The target was a DUF3870 domain-containing protein from Synergistota, possibly just one domain of it. The site combined its N-terminal loop, a strand, and a helix with the loop that follows.

Target sequence: MSNYVKYPENSILIVGNSQTTSFNPINQQFGAFFISFILLKDSEEIIDCGVSMTLKVTERFVQEVFLGRRLVQDEEVIVSNVLTRYFGSSQKAIIAAYRDAIKKYKEVTALKKV

Starting nanobody (VHH): EVQLVESGGGLVQTGDSLRLSCAASGSIEGAIYQAWFRQAPGKQRELVARVYRGGFPLYADFAKVRFTISRDTAKQTVYLQMSSLRPEDTAVYYCAVRLGDKEYWGQGTQVTVSS

Predicted structure:
């Protein structure tokens, strides 16, 4: 698959981060864990996402949890899938980054409504 | 622009298998997803399956066990393998591709499953 993709004009990028203030020393590798979501703004549909992970198989699995879901409305299903299907040290980080993205999305959409 | 042509439909019996194909003319490079929908007489069009960029499939509940979506990116073709067909699968099956702001649709191929 080509890396090229053409996103709709009504899509937005939201980045959810699992750390808030970490002063992690060196390997701040962005030792923050983050997930980038491309969303259709009006339907909340996640049409693409990227995860700050080094192993491709793990990244693909996490992407599967999110693609096609609605960011806010499907939270219960998404969190349940992570808790019941992802058994790795990043489990809590995935959920935290996802919830941070929800918060940011709500802020962006609340401003548009005003 | 993009044109989609479905093929592979027909009349089959309950329990049979059938493979639908949808070939694109014009480039669909960069498409967000390729999909199959179906519409039975008197019913609303419903999603059967999508395959997102990177190969991630999404299926409707009725399709999860019996249908498989796949694709050949070199031929710009998406497939729907249907097995254990039932009379309620009778419908016109449509191919769709989402590319940027546009969703392109084929003309549909009829699938009829007799008992």
């Amino acid at each position: 698959m080509s890396n090229y993709v053409k996103y709709p004009e009504n899509s937005i990028l939201i980045v959810g981060n699992s750390q808030t203030t970490s002063f992690n020393p060196i390997n701040q590798q962005f030792g923050a864990f983050f997930i980038s979501f491309i969303l259709l703004k009006d339907s909340e549909e996640i049409i693409d996402c990227g995860v700050s992970m080094t192993l491709k198989v793990t990244e693909r699995f996490v992407q599967e949890v999110f693609l096609g879901r609605r960011l806010v409305q499907d939270e219960e299903v998404i969190v349940s899938n992570v808790l019941t299907r992802y058994f790795g040290s990043s489990q809590k980080a995935i959920i935290a980054a996802y919830r941070d993205a929800i918060k940011k999305y709500k802020e962006v959409t609340a401003l548009k409504k005003v | 622009e993009v044109q989609l042509v479905e093929s592979g439909g027909g009349l089959v019996q309950t329990g049979d298998s059938l493979r639908l194909s949808c070939a694109a003319s014009g480039s669909i490079e960069g498409a967000i997803y390729q999909a199959w929908f179906r519409q039975a007489p008197g019913k609303q069009r419903e999603l059967v399956a999508r395959v997102y960029r990177g190969g991630f499939p999404l299926y409707a509940d009725f399709a999860k066990v019996r249908f498989t979506i796949s694709r050949d990116t070199a031929k710009q073709t998406v497939y729907l393998q249907m097995s254990s067909l039932r009379p309620e699968d009778t419908a016109v099956y449509y191919c769709a591709v989402r590319l940027g702001d546009k969703e392109y649709w084929g003309q549909g191929t009829q699938v009829t499953v007799s008992s």

Numbering runs sequentially along each chain, not by an antibody scheme, and all changes were in the binder. Every structure and outcome here was computed, and none was checked by experiment.

## Mutant 1

In p.Phe56Leu + p.Gly100Ala, the original CDR2 phenylalanine lay against target Arg60, Gln63, Glu64 and Leu67, while the CDR3 glycine shared a backbone hydrogen bond with target Lys6. The mutant was predicted to bind worse than the starting design and was dropped. It had no reliable pose, and neither change could be singled out.

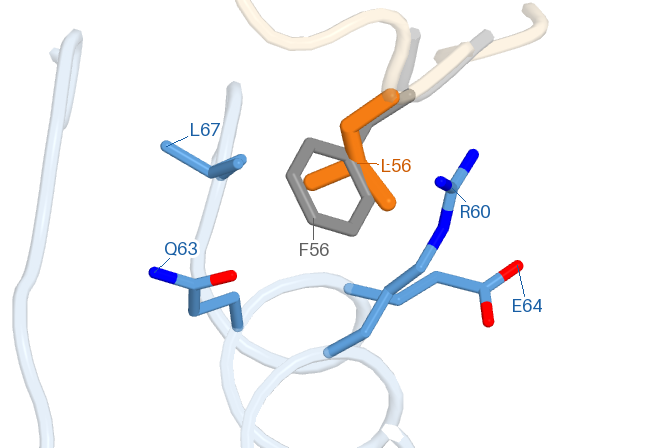
p.Phe56Leu beside target Arg60, Gln63, Glu64 and Leu67, with the old side chain gray, the new one orange and target residues blue. The close-ups each come from a single predicted structure, whose polar contacts are dashed; only those that persist from model to model count as bonds in the text.

## Mutant 2

p.Gly30Asp altered a CDR1 glycine whose backbone hydrogen-bonded to that of target Lys6. The modelled interaction got weaker, so the parent stayed. No dependable pose emerged, but a carboxylate may be hard to accommodate where two backbones meet.

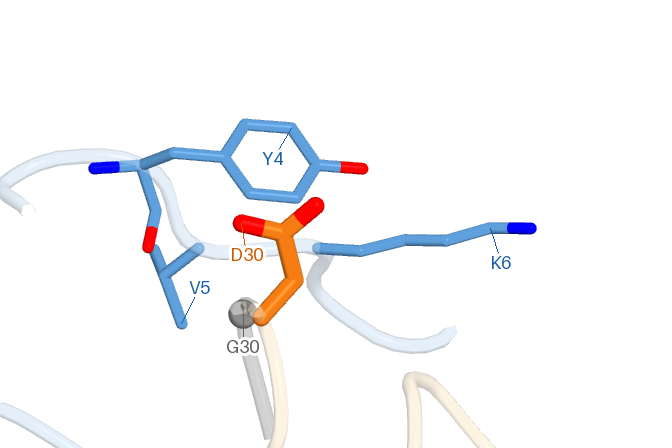
p.Gly30Asp, overlaid on the parent's pose, near target Tyr4, Val5 and Lys6.

## Mutant 3

p.Gly30Asp + p.Tyr52Asp repeated that change and replaced a CDR2 tyrosine that hydrogen-bonded to target Glu45 and rested on Ile47 and Gly68. This was computed to be unfavorable and was discarded. The binder's placement was uncertain. Asp52 might repel Glu45, although Asp30 alone had already been detrimental.

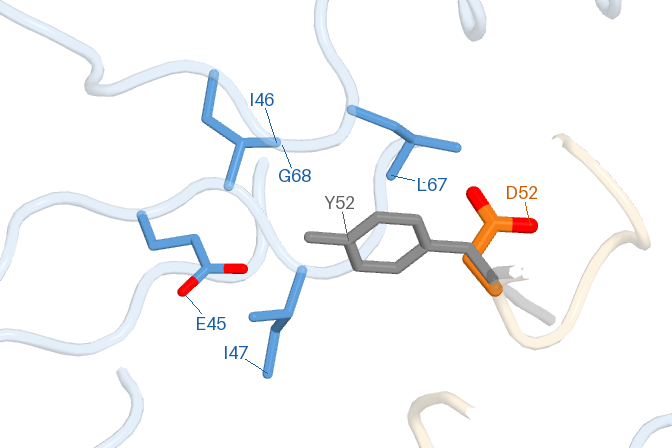
p.Tyr52Asp, overlaid on the parent's pose, near target Glu45, Ile47 and Gly68.

## Mutant 4

p.Asp101Arg reversed a charge in CDR3. The aspartate touched target Pro8 and Glu9 and hydrogen-bonded to the Glu9 backbone, despite their like charges. The mutant was expected to be a weaker binder and was not kept. With no trustworthy pose, one can only suggest that the hydrogen bond mattered more than the repulsion.

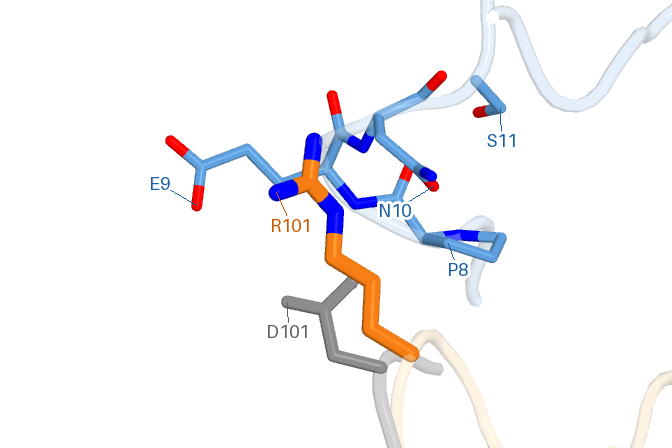
p.Asp101Arg, overlaid on the parent's pose, near target Pro8 and Glu9.

## Mutant 5

p.Tyr52Leu + p.Arg98Leu replaced the tyrosine contacting target Glu45, Ile47 and Gly68, along with a CDR3 arginine that grazed target Pro8 and Leu40. The pair was predicted to destabilize the complex, leaving the parent in place. No clear binding mode was found. Losing the aromatic ring was a plausible cause, though not an isolated one.

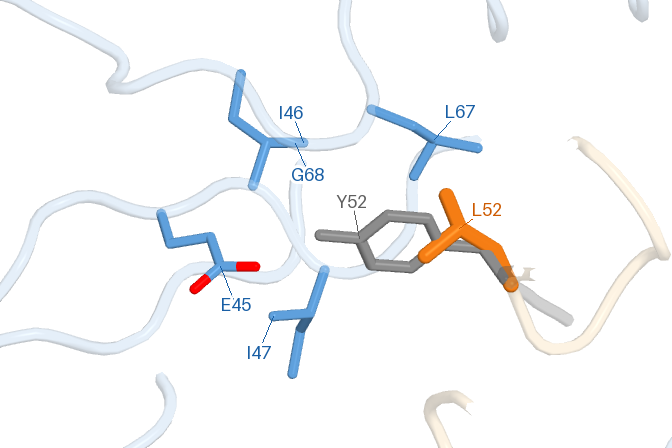
p.Tyr52Leu, overlaid on the parent's pose, near target Glu45, Ile47 and Gly68.

## Mutant 6

Both changes in p.Arg50Lys + p.Leu58His lay in CDR2, where the arginine formed a salt bridge with target Glu45 and the leucine only brushed target Gly68. The mutant was predicted to bind better and became the parent. Lys50 kept the salt bridge, while His58 settled against Gly68 and Arg69. A flat, polar ring may suit that loop, but the credit belonged to the pair.

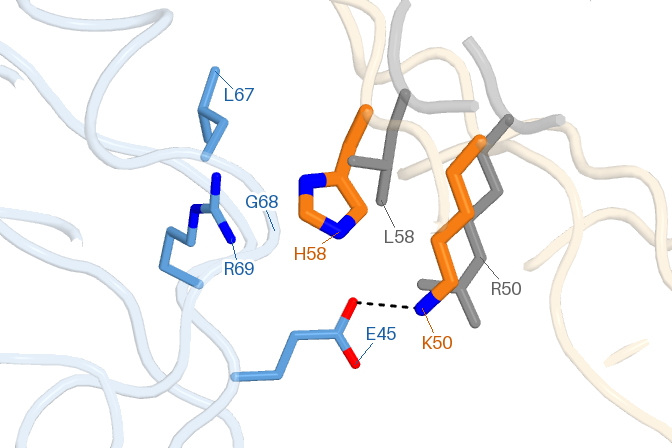
p.Arg50Lys and p.Leu58His with target Glu45, Leu67, Gly68 and Arg69.

## Mutant 7

p.Phe56Leu + p.Arg98Leu combined changes previously tried with other partners. Phe56 covered target Arg60, Gln63, Glu64 and Leu67, and Arg98 lightly touched target Pro8, Asn10 and Leu40. The modelled interaction got stronger, and both were carried forward.

Leu56 retained Arg60, Gln63 and Leu67, and Leu98 merely skimmed Pro8. Binder His58 gained a hydrogen bond to the target Leu67 backbone, while binder Asp101 lost its packing on Pro8. The smaller leucine may have let CDR2 sit more snugly. The result also cast suspicion on Ala100 and Leu52 in mutants 1 and 5, though the parent had since changed.

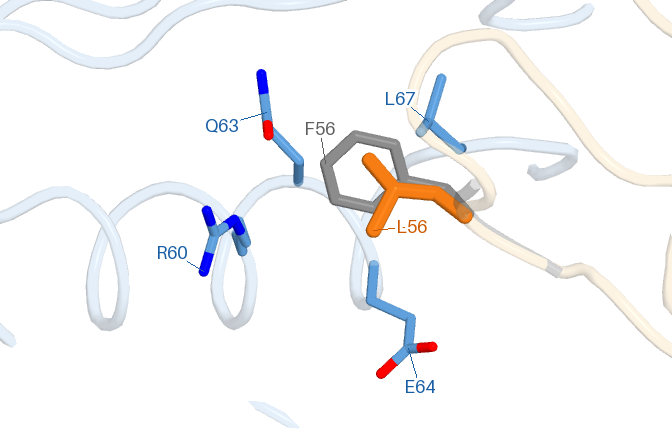
p.Phe56Leu against target Arg60, Gln63, Glu64 and Leu67.

## Mutant 8

p.Glu29Thr + p.Gly100Met involved residues with only slight contacts in this parent: the CDR1 glutamate with target Met1, Ser2 and Tyr4, and the glycine with Lys6 and Pro8. The result was expected to be a much weaker binder and was rejected. Thr29 made no lasting contact, and Met100 leaned on Lys6. Those contacts hardly explained so large a loss, though CDR3 may depend on glycine's flexibility.

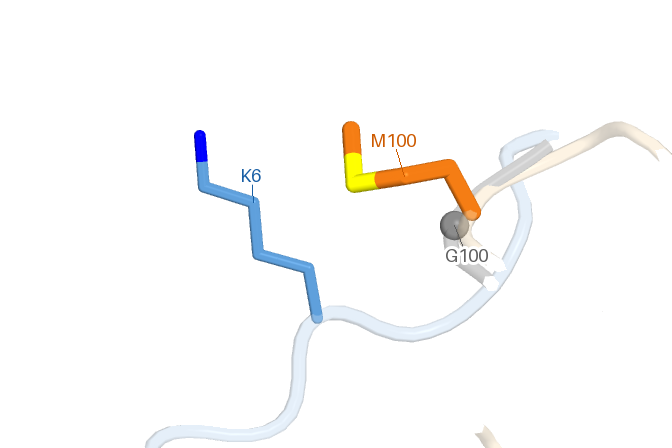
p.Gly100Met next to target Lys6.

## Mutant 9

p.Gly30Ala + p.Tyr52Phe added a methyl group and removed a hydroxyl. Gly30 now just grazed target Tyr4 and Val5, while Tyr52 hydrogen-bonded to Glu45 and lay on Ile47, Leu67 and Gly68. Predicted binding was essentially unchanged, and the parent was retained. Ala30 made the same light contacts, and Phe52 kept the packing without the hydrogen bond. The ring therefore seemed more important than its hydroxyl.

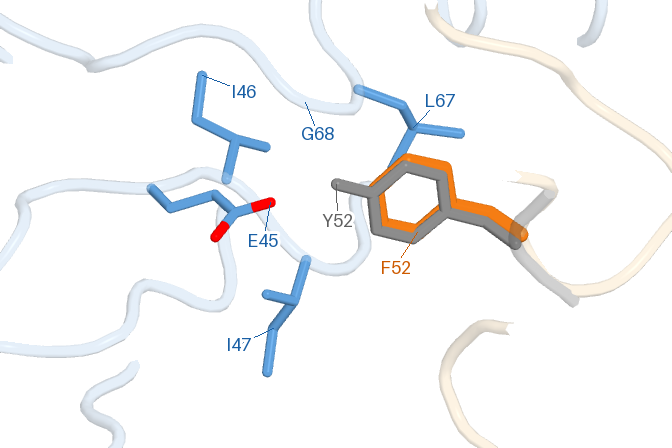
p.Tyr52Phe among target Glu45, Ile47, Leu67 and Gly68.

## Mutant 10

p.Ile32Phe enlarged a CDR1 residue nestled among target Val5, Tyr7, Pro8 and Ile47. It was computed to be highly unfavorable and went no further. Phe32 still reached Tyr7, Pro8 and Ile47 but traded Val5 for Lys6. The rigid ring was probably too bulky for this hydrophobic patch.

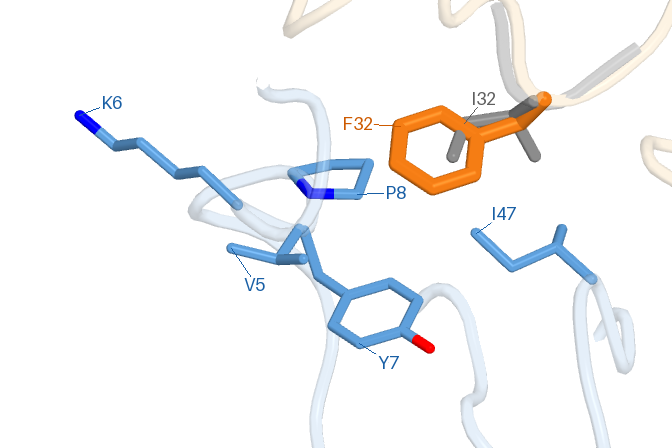
p.Ile32Phe with target Val5, Lys6, Tyr7, Pro8 and Ile47.

## Mutant 11

p.Asp101Leu removed the carboxylate that sat against the like-charged target Glu9 and hydrogen-bonded to its backbone. The mutant was predicted to bind far worse and was set aside, with no reliable pose to inspect. Leucine and arginine would both relieve the repulsion, yet neither helped, which suggested a need for a short hydrogen-bond acceptor.

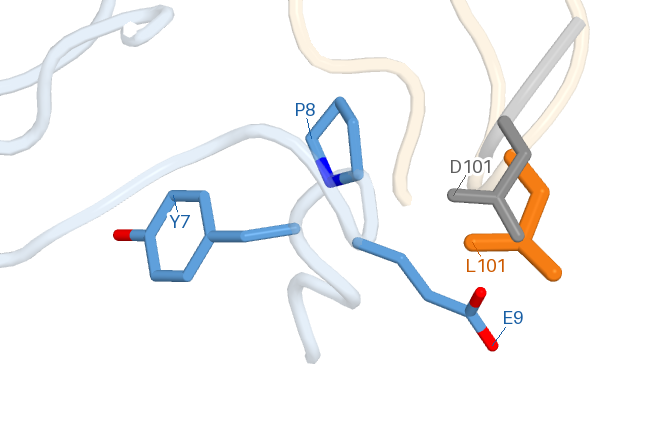
p.Asp101Leu near target Tyr7, Pro8 and Glu9.

## Mutant 12

p.Lys50Arg + p.Pro57Ala restored the original arginine at the salt bridge to target Glu45 and replaced a CDR2 proline resting on target Glu64. The modelled interaction got much weaker, so the parent stood. The pose was uncertain. Since arginine had formed that bridge in the starting design, losing the proline's rigidity was a reasonable but unproven explanation.

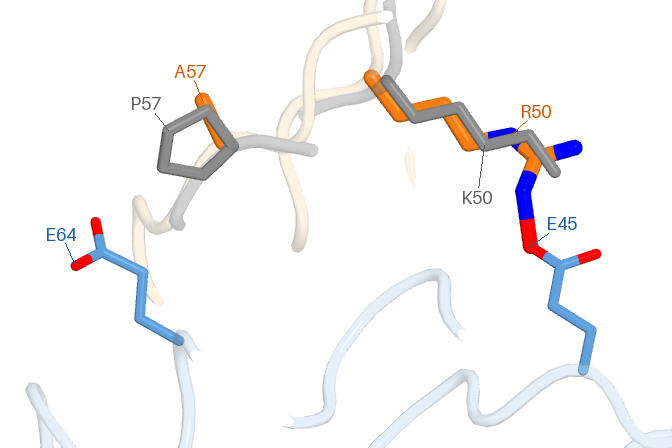
p.Lys50Arg and p.Pro57Ala with target Glu45 and Glu64.

## Mutant 13

p.Lys50Pro changed only the lysine paired with target Glu45. It was predicted to destabilize the complex severely and was abandoned. No convincing pose remained. Proline cannot form the salt bridge and lacks a backbone NH, so it may also have distorted the start of CDR2.

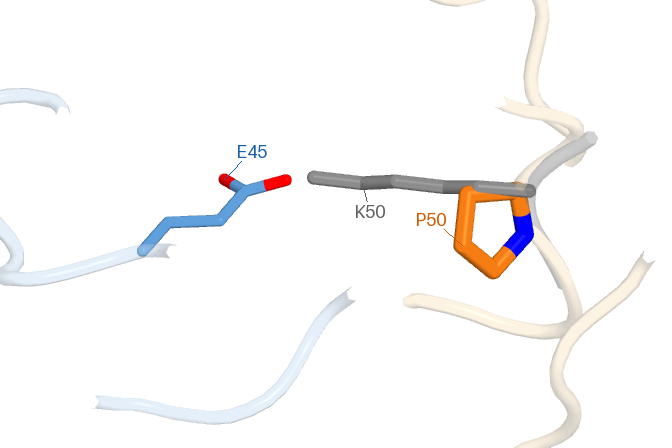
p.Lys50Pro, overlaid on the parent's pose, near target Glu45.

## Mutant 14

p.Ile32Val trimmed a methyl group from the residue contacting target Val5, Tyr7, Pro8 and Ile47. This mutant was expected to be a stronger binder and took over as parent. Val32 gave up Tyr7 but held the rest. Binder Gly30 regained its backbone hydrogen bond with target Lys6, and binder Arg53 packed against target Asn3. A smaller side chain apparently let the target's N-terminal loop draw closer, consistent with the poor result for phenylalanine.

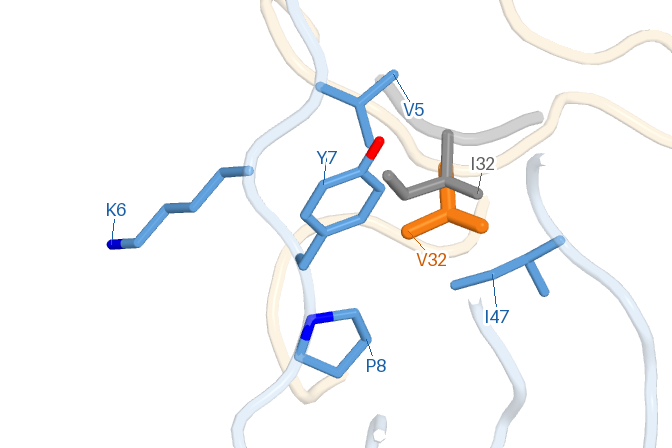
p.Ile32Val with target Val5, Lys6, Tyr7, Pro8 and Ile47.

## Mutant 15

p.Gly30Trp put a large ring on the glycine now bonded to the target Lys6 backbone. The change was computed to be strongly unfavorable, and Gly30 stayed. Trp30 lay on target Tyr4 and Val5, but the hydrogen bond disappeared, as did the contact between binder Pro57 and target Glu64. Its bulk probably shifted the whole binder.

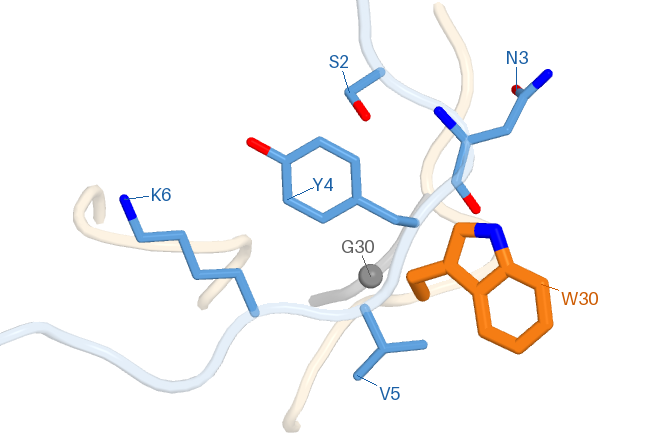
p.Gly30Trp along target Ser2, Asn3, Tyr4, Val5 and Lys6.

## Mutant 16

p.Lys50Arg + p.Pro57Ala was tried again, now with Val32 present. Lys50 still paired with target Glu45, and Pro57 still touched target Glu64. Once more the mutant was predicted to bind far worse and was dropped. It lacked a dependable pose, and the two changes remained unseparated.

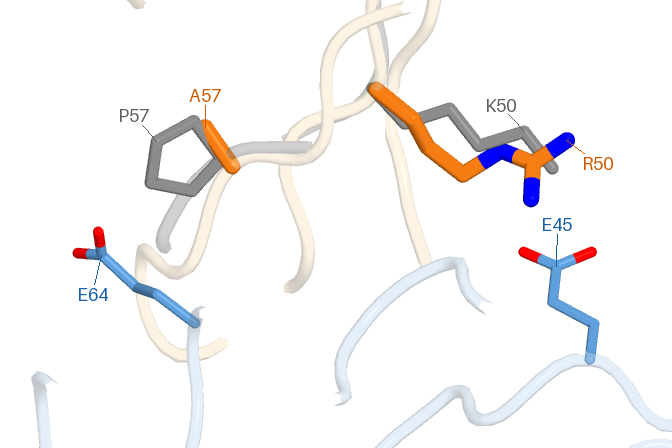
p.Lys50Arg and p.Pro57Ala, overlaid on the parent's pose, near target Glu45 and Glu64.

## The final design

The best design was mutant 14, carrying p.Ile32Val + p.Arg50Lys + p.Phe56Leu + p.Leu58His + p.Arg98Leu. It was predicted to bind far better than the start, with a confidently modelled interface.

Final sequence: EVQLVESGGGLVQTGDSLRLSCAASGSIEGAVYQAWFRQAPGKQRELVAKVYRGGLPHYADFAKVRFTISRDTAKQTVYLQMSSLRPEDTAVYYCAVLLGDKEYWGQGTQVTVSS

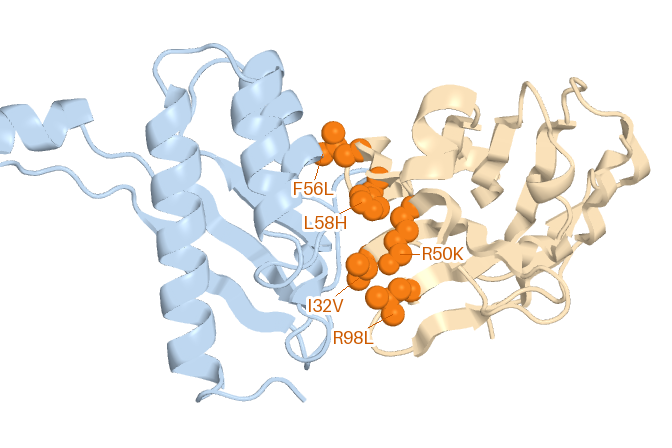
The final complex, with the target pale blue, the binder pale orange and side chains differing from the start as orange spheres.

## What the target wanted

At the target's N-terminal loop, the predictions favored small binder residues. Glycine at 30 allowed backbone pairing with Lys6, and valine at 32 fitted against Val5, Pro8 and Ile47. In CDR3 they favored Asp101, bonded to the Glu9 backbone, and more tentatively Gly100.

CDR2 carried most of the interface. Facing the target's strand, the predictions favored a positive charge at 50 for Glu45 and an aromatic ring at 52 over Ile47, Leu67 and Gly68, while the unvaried Arg53 formed a salt bridge with Asp48. Along the helix and following loop, they favored Leu56, Pro57 against Glu64, and His58 bonded to the Leu67 backbone, although none was tested alone.

The choices to avoid, by these predictions, were bulk at binder positions 30 and 32, aspartate at 30, proline at 50, and arginine or leucine at 101. Replacing Gly100, Pro57 or the ring at 52 also looked risky, on the evidence of paired changes only.